The target, an extracellular endo-alpha-(1->5)-L-arabinanase C-terminal domain-containing protein from Cytophagales, was represented by this sequence: MKTILLFCSLIFGLIFTTKAQTSIDITGTWIVQVETDMGSGTPTFVLKQEGEKITGTYTGTFGTSEVTGTLKGEVLHLEISIDGNTLRYDGTASATELKGKVDLAGMATGTFVGKKK

The starting binder was a nanobody: QVQLVETGGGLVQAGGSLRLSCATSGFSIILASAGWYRQAPGKERELVASINIFGSTDYADSVKGRFTISRDNAKNTISLEMNSLKPDDTAVYYCNILQKRRGRIENWGQGTQVTVSS

Here is the predicted structure of the unmutated complex.
């Protein structure tokens, strides 16, 4: 009886610890190459990750603005609101790379590749 | 209503400078491209300078190194600084704003006269 309870407690502790781990962390400063049908740019994103929630700051040609978004597994979604226009970045993330598609409020569309610096 | 108003034209001696300004109202330029065009009497309208939504510029060969296009998104203005002006620069100058949204939306100003005397 006592040995089985001690074994169950250790298993519970291990399972709980494993459940709390995340696979990637994108907190940091990212230099993002953006290429669209209306031209290209290289904004900077300073990101903070808390679980699946992403917050931060965009700095680029459109000024400085708040970044919001999510990272669910490797699936990245970032949004920026500039003068009432929503800029969307959708793609994938790793510890060293962000990549995907950008939609600048329907006024320009293209791709992005970000590197952590 | 969308309005584009060009200012800064006038009479100037060859070698002189002018600064044209295009003020927009009722329309934000932040996600639009812009350009300056000119038309001399008896000639077709030609592109002089353009600036895209990211601030990248392009110029006609005849004005490279003398003209500078810029944008101020906060003030909703597009500017053309014209240096080392020549008599051949004499024309009506037009501001143009192009936005891609559900097709192309293109807005033109009424024009401002630039006259360069020899």
């Amino acid at each position: 009886m006592k040995t089985i309870l001690l074994f169950c407690s250790l298993i519970f502790g291990l399972i709980f610890t494993t459940k709390a781990q995340t696979s990637i962390d994108i907190t940091g400063t990212w230099i993002v190459q953006v290429e669209t049908d209306m031209g290209s740019g290289t904004p900077t994103f300073v990101l903070k990750q808390e679980g699946e929630k992403i917050t931060g700051t965009y700095t680029g040609t459109f000024g400085t603005s708040e970044v919001t978004g999510t990272l669910k597994g490797e699936v990245l979604h970032l949004e920026i609101s500039i003068d009432g226009n929503t800029l969307r970045y959708d793609g994938t993330a790793s510890a060293t790379e962000l990549k995907g598609k950008v939609d600048l409020a329907g006024m320009a569309t293209g791709t992005f590749v970000g590197k952590k610096k | 209503q969308v309005q584009l108003v060009e200012t800064g034209g006038g009479l100037v001696q060859a070698g002189g400078s002018l600064r044209l300004s295009c003020a927009t109202s009722g329309f934000s330029i932040i996600l639009a491209s812009a350009g300056w065009y000119r038309q001399a009497p008896g000639k077709e309208r030609e592109l002089v300078a353009s600036i895209n939504i990211f601030g990248s510029t392009d110029y006609a060969d005849s004005v490279k190194g003398r003209f500078t296009i810029s944008r101020d998104n906060a003030k909703n203005t597009i500017s053309l600084e014209m240096n080392s002006l020549k008599p051949d620069d004499t024309a009506v100058y037009y501001c143009n704003i192009l936005q891609k949204r559900r097709g192309r939306i293109e807005n033109w100003g009424q024009g401002t006269q630039v006259t360069v005397s020899s």

The site combined hydrophobic target residues (Met38, Phe62, Ile82, Leu104 and Met107) with a glycine-containing stretch from Thr36 to Gly41 and the polar Asp83 and Asn85. The nanobody, numbered sequentially here, approached it through Ser28, Ile30 and Leu31 in CDR1, Ile53 and Phe54 in CDR2, and residues 99 to 101 in CDR3. All structures and binding changes were computed, and none was measured in the laboratory.

## Position 30

The variant carrying Ile30 to Tyr showed a loss of predicted affinity. Both side chains lay against the target's Phe62 and Ile82, so the larger, more polar ring found no new partner and may have fitted less well.

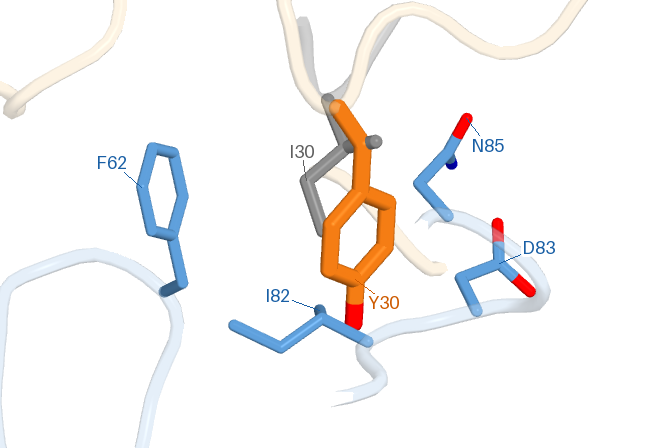
Ile30 to Tyr near target Phe62 and Ile82, with the old side chain gray, the new one orange and target residues blue. In every panel, a dashed line is a polar contact in that particular model; the text follows the consensus of the predictions, so the two can differ.

## Positions 30, 31 and 33

For Ile30 to Val, Leu31 to Met and Ser33 to Ile, predicted binding was much higher, and this variant became the current lead. Val30 kept the target's Phe62 and Ile82. Met31 retained Phe62 and Asn85 and exchanged Met107 for Leu87, Leu104 and Ala105. Whereas Ser33 had only grazed target Met38, Ile33 packed against Met38 and Met107. Binder Asn52 gained a hydrogen bond to the Met38 backbone, while Lys100 lost its salt bridge to target Asp37. Broader hydrophobic coverage plausibly drove the gain, although no mutation was tested alone.

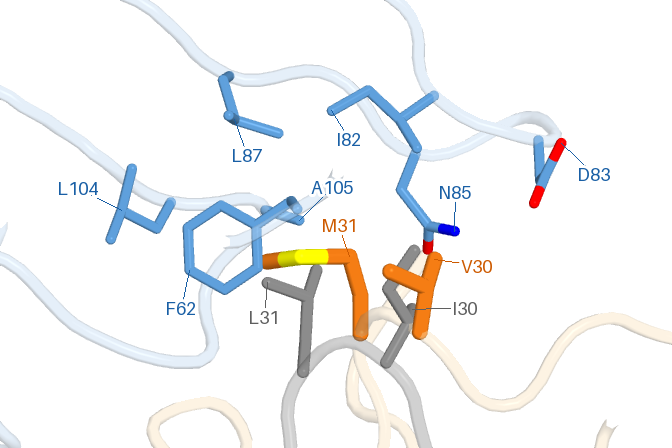
Leu31 to Met and Ile30 to Val among target Phe62, Ile82, Asn85, Leu87 and Leu104.

## Positions 31, 52 and 98

With Met31 to Arg, Asn52 to Tyr and Leu98 to Ser, the modelled association deteriorated sharply. No reliable pose emerged. A charge in the hydrophobic surroundings of Met31, or a bulky ring where Asn52 had bonded to the target backbone, could have been responsible. Leu98 had been peripheral.

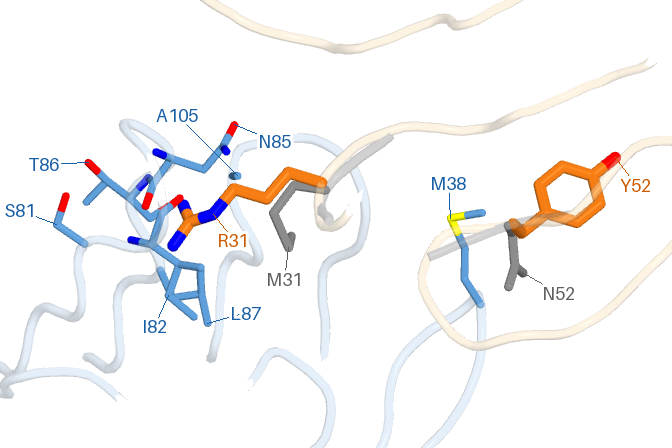
Met31 to Arg and Asn52 to Tyr, overlaid on the earlier pose near target Met38, Ile82 and Leu87.

## Positions 33 and 101

Ile33 to Leu with Arg101 to Gly was probably a neutral change in the prediction, and the lead was kept. Leu33 gave up most of the packing on the target's two methionines, and Gly101 lost the arginine's hydrogen bond to the target Gly84 backbone. A new hydrogen bond from binder Gln99 to target Asn85 may have compensated.

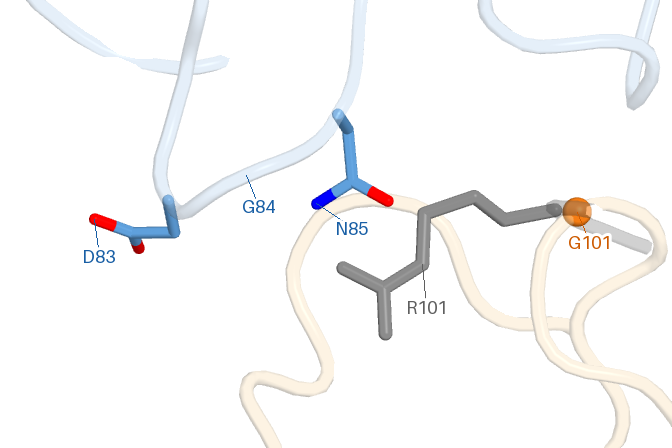
Arg101 to Gly near target Asp83, Gly84 and Asn85.

## Positions 33, 53 and 54

For Ile33 to Phe, Ile53 to Leu and Phe54 to Tyr, predicted binding was flat, and none was retained. Tyr54 added target Thr61 to the ring's partners, and Leu53 traded Met107 for Met38 and Ala108. Phe33, however, lost Met107, and binder Val30 lost target Ile82, so gains and losses may have cancelled.

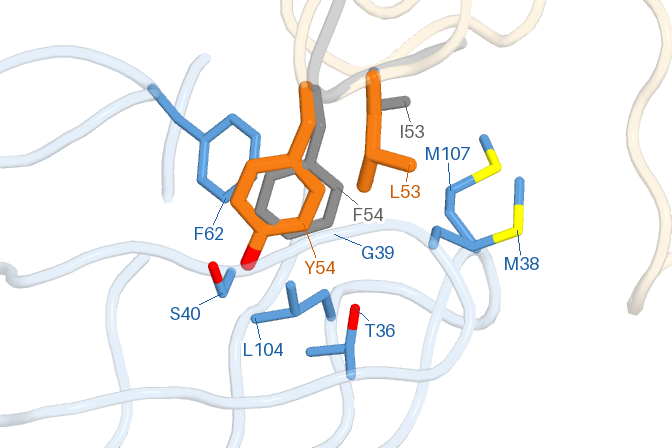
Phe54 to Tyr and Ile53 to Leu near target Met38, Phe62, Leu104 and Met107.

## Position 28

Ser28 to Phe produced a large loss of predicted affinity. Serine had packed against and hydrogen-bonded to target Asp83, whereas phenylalanine made no persistent contact. A small hydroxyl-bearing side chain apparently suited this acidic residue.

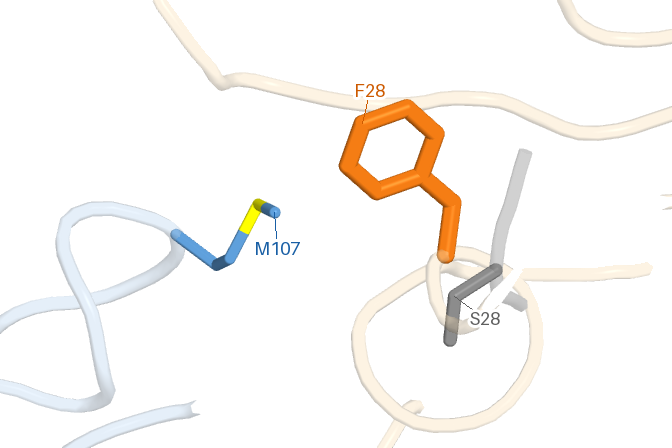
Ser28 to Phe, with the old binder overlaid on the new pose and target Met107 drawn.

## Positions 28 and 54

For Ser28 to Arg with Phe54 to Ile, computed binding was lower. Despite its complementary charge, Arg28 only packed against target Asp83, and the hydrogen bond disappeared. Ile54 reached target Thr36 but lost Ser40 and Phe62, perhaps for want of a flat ring. Either mutation could have been costly.

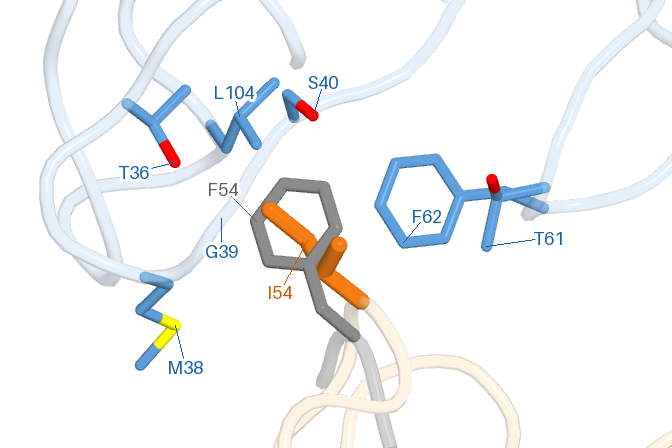
Phe54 to Ile near target Thr36, Met38, Ser40 and Phe62.

## Positions 30 and 100

With Val30 to Leu and Lys100 to Ile, the modelled association seemed to hold, and the lead was unchanged. Leu30 still met the target's Phe62 and Ile82, and Ile100, like the lysine, met Met107. Binder Met31 and Ile53 both lost target Leu104, at no evident net cost.

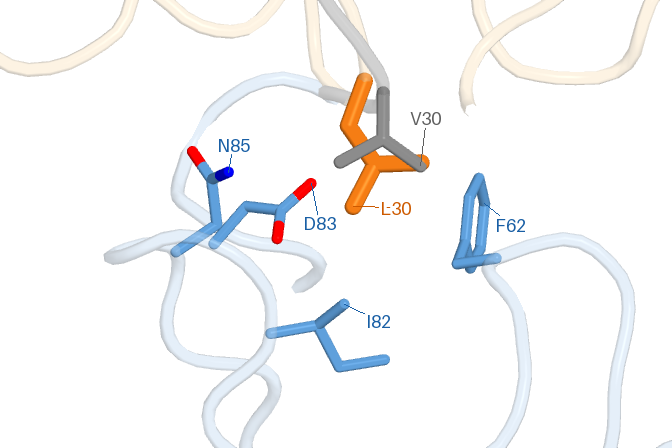
Val30 to Leu beside target Phe62 and Ile82.

## Position 99

Gln99 to Asn was predicted to be roughly neutral and was not adopted. Both amides only brushed the target's Asn85 and Met107, so shortening the side chain probably had little to disturb.

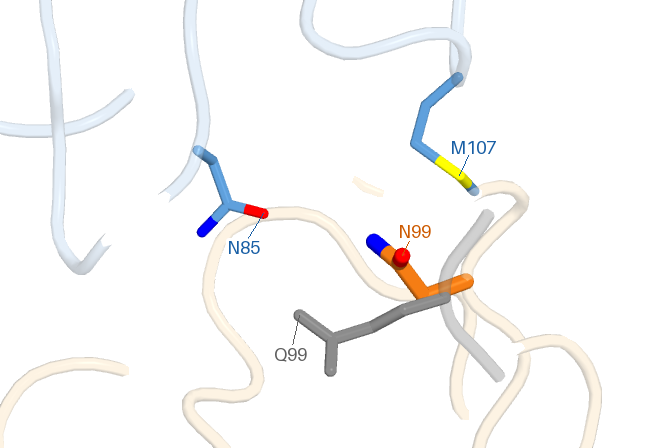
Gln99 to Asn near target Asn85 and Met107.

## Positions 54 and 101

For Phe54 to Tyr with Arg101 to Asn, predicted binding was up, and the variant became the current lead. Tyr54 kept the ring's contacts with target Met38, Gly39, Ser40, Phe62 and Leu104 and added the polar Thr61, a plausible neighbour for a hydroxyl. Asn101 lost the bond to target Gly84 and found no replacement. The contacts pointed to tyrosine, but its contribution was not isolated, and it had earlier appeared in a neutral variant.

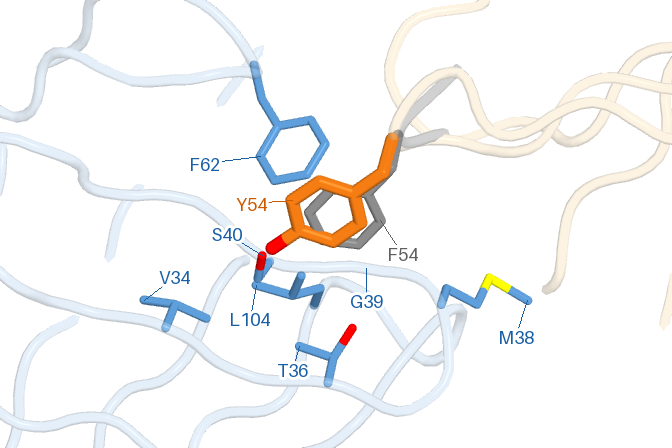
Phe54 to Tyr among target Met38, Gly39, Ser40, Phe62 and Leu104.

## Position 30 revisited

Val30 to Leu, now alone, gave a large loss of predicted affinity. Leucine kept the target's Phe62 and Ile82, while binder Ile53 lost target Leu104. Both had also happened when this mutation was tolerated alongside Ile100 in the previous lead. The contacts therefore did not explain the drop, and the effect apparently depended on the surrounding sequence.

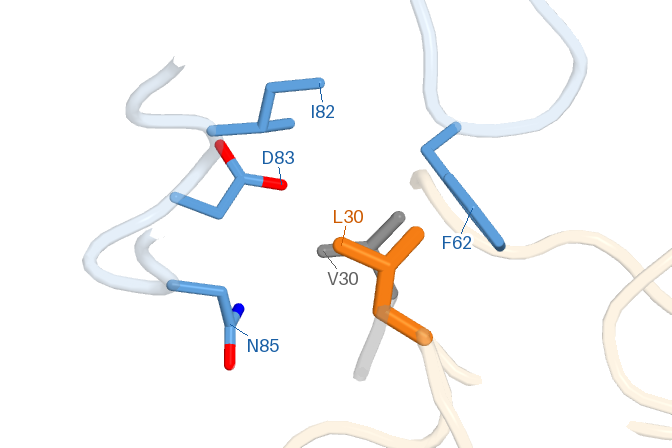
Val30 to Leu near target Phe62, Ile82, Asp83 and Asn85.

## Position 54

For Tyr54 to Asn, predicted binding was far lower. The complex could no longer be modelled with confidence. A small amide presumably could not cover the surface the ring had spanned, from target Met38 to Phe62 and Leu104.

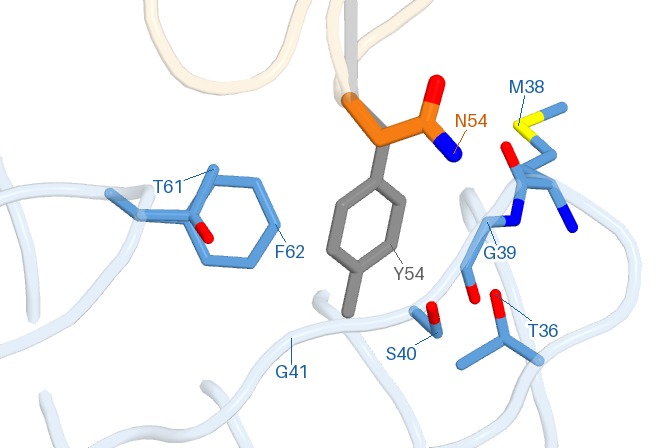
Tyr54 to Asn, overlaid on the earlier pose near target Met38, Gly39, Ser40 and Phe62.

## Positions 53 and 56

With Ile53 to Pro and Ser56 to Thr, the modelled association appeared steady, and the lead stood. Pro53 kept the target's Met38 and Phe62 but lost Leu104 and Met107. Thr56 merely grazed Met38, where serine had made no lasting contact. Position 53 thus seemed to tolerate a smaller nonpolar residue.

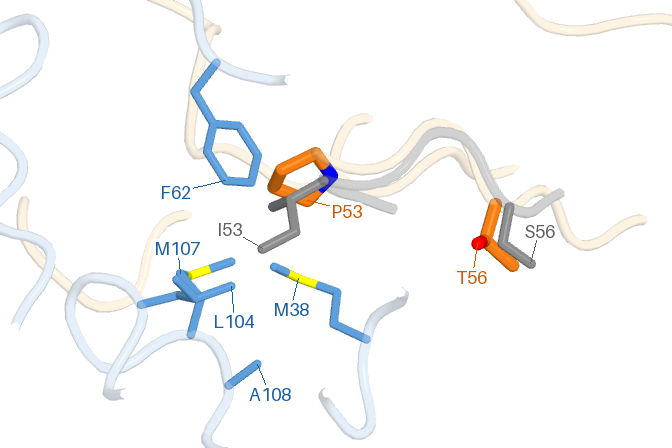
Ile53 to Pro and Ser56 to Thr near target Met38, Phe62, Leu104 and Met107.

## Positions 52, 54 and 98

Asn52 to Asp, Tyr54 to Phe and Leu98 to Met together gave what was predicted to be a much weaker binder. Asp52, which lacks a side-chain hydrogen bond donor, lost the bond to the target Met38 backbone. Phe54 exchanged Met38 and Thr61 for Thr36 and Gly41, while Met98 remained marginal. A restored salt bridge from binder Lys100 to target Asp37 did not rescue the variant, suggesting that the grip on Met38 mattered more.

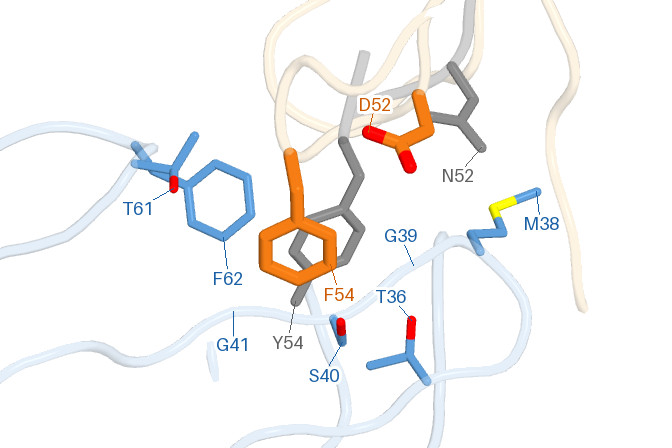
Tyr54 to Phe and Asn52 to Asp near target Met38, Gly39 and Thr61.

## Position 101

For Asn101 to Pro, computed binding was up, and this variant became the current lead. Asparagine had lacked a stable partner, whereas proline packed against the target's Ala105 and Met107. Its compact nonpolar ring probably suited that patch and may also have stiffened CDR3.

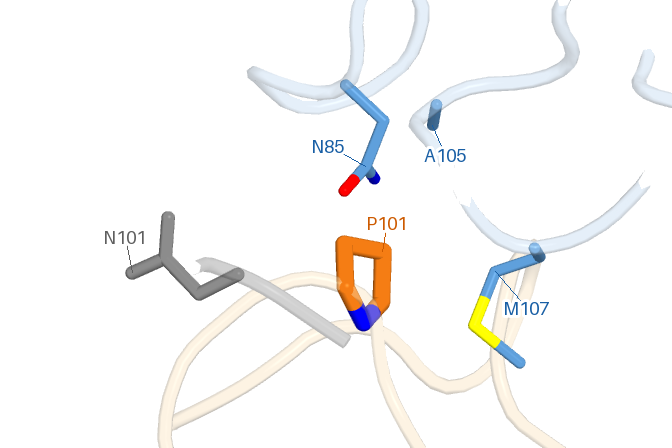
Asn101 to Pro near target Asn85, Ala105 and Met107.

## Positions 52, 54 and 101

The variant combining Asn52 to Leu, Tyr54 to Lys and Pro101 to Phe suffered a large loss of predicted affinity. No dependable pose was found. It removed a hydrogen-bonding amide, the aromatic ring and the proline at once, so their costs could not be separated.

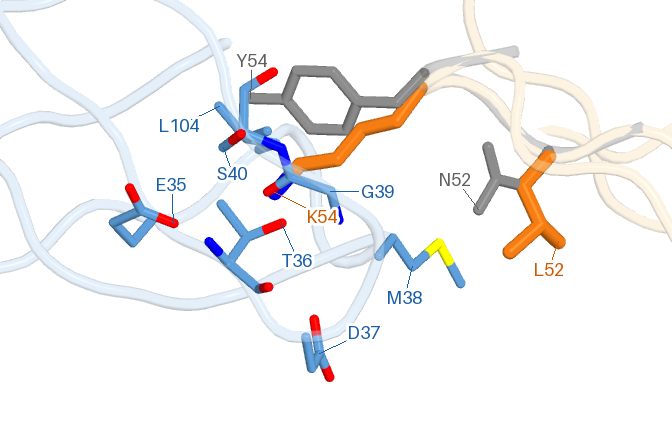
Tyr54 to Lys and Asn52 to Leu, overlaid on the earlier pose near target Asp37, Met38 and Leu104.

## Positions 30, 53 and 54

For Val30 to Leu, Ile53 to Glu and Tyr54 to Gln, predicted binding was much lower. The pose was again uncertain. Glutamate would have brought charge to the target's Met38, Phe62 and Met107, glutamine lacked the ring, and Leu30 had already been unfavourable alone.

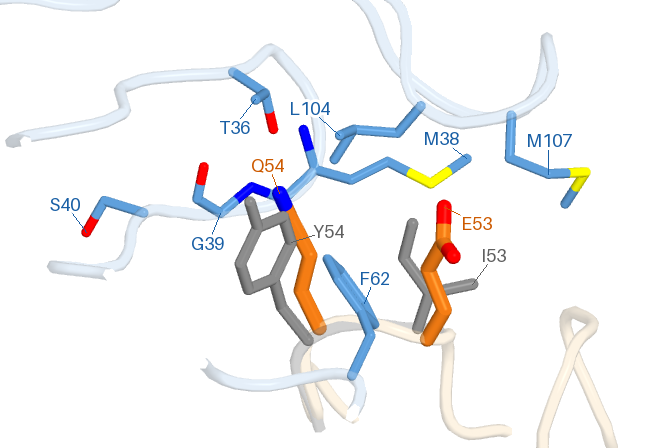
Tyr54 to Gln and Ile53 to Glu, overlaid on the earlier pose near target Met38, Phe62 and Met107.

## Positions 52 and 102

With Asn52 to Ile and Arg102 to Asn, the modelled association deteriorated. Ile52 packed against target Met38 but lost the bond to its backbone. Asn102 only skimmed target Asn85, and the arginine had made no regular contact, so the missing bond was the likelier cause.

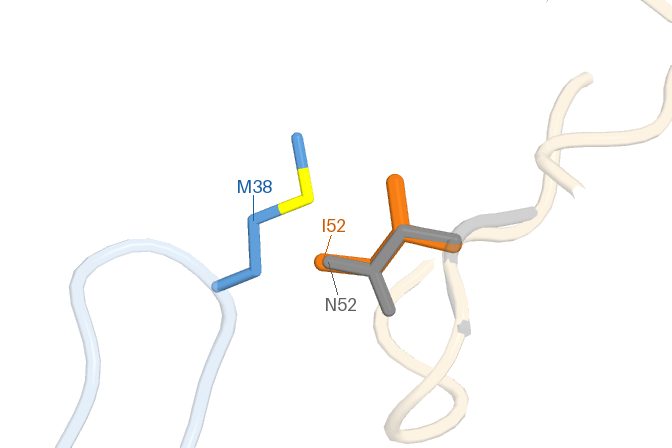
Asn52 to Ile beside target Met38.

## What the predictions favored

The best design carried Val30, Met31, Ile33, Tyr54 and Pro101. Its interface was modelled confidently, and its predicted binding far exceeded that of the starting nanobody.

Its sequence was: QVQLVETGGGLVQAGGSLRLSCATSGFSIVMAIAGWYRQAPGKERELVASINIYGSTDYADSVKGRFTISRDNAKNTISLEMNSLKPDDTAVYYCNILQKPRGRIENWGQGTQVTVSS

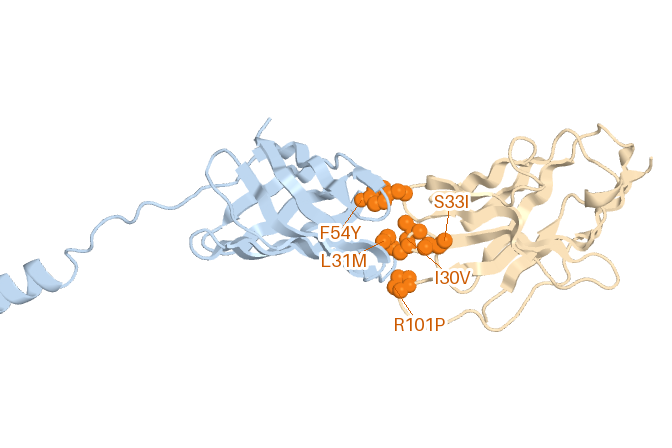
The final complex, with the target pale blue, the binder pale orange and the mutated side chains as orange spheres.

The predictions favored broad hydrophobic coverage of the target. Binder position 54 called for an aromatic ring, preferably tyrosine, spanning target Met38 to Ser40, Phe62 and Leu104. The preferred CDR1, established only as a set, placed a small valine at 30 against target Phe62 and Ile82, methionine at 31 reaching Leu87 and Leu104, and isoleucine at 33 against Met38 and Met107. Position 53 accepted several nonpolar residues, and proline at 101 added packing on target Ala105 and Met107.

Two small polar residues complemented this packing: Ser28, bonded to target Asp83, and Asn52, bonded to the target Met38 backbone. The predictions argued against replacing either, against bulk at position 30 and against losing the ring at 54. Charge at 31 or 53 also appeared unfavourable, although it was tested only alongside other mutations.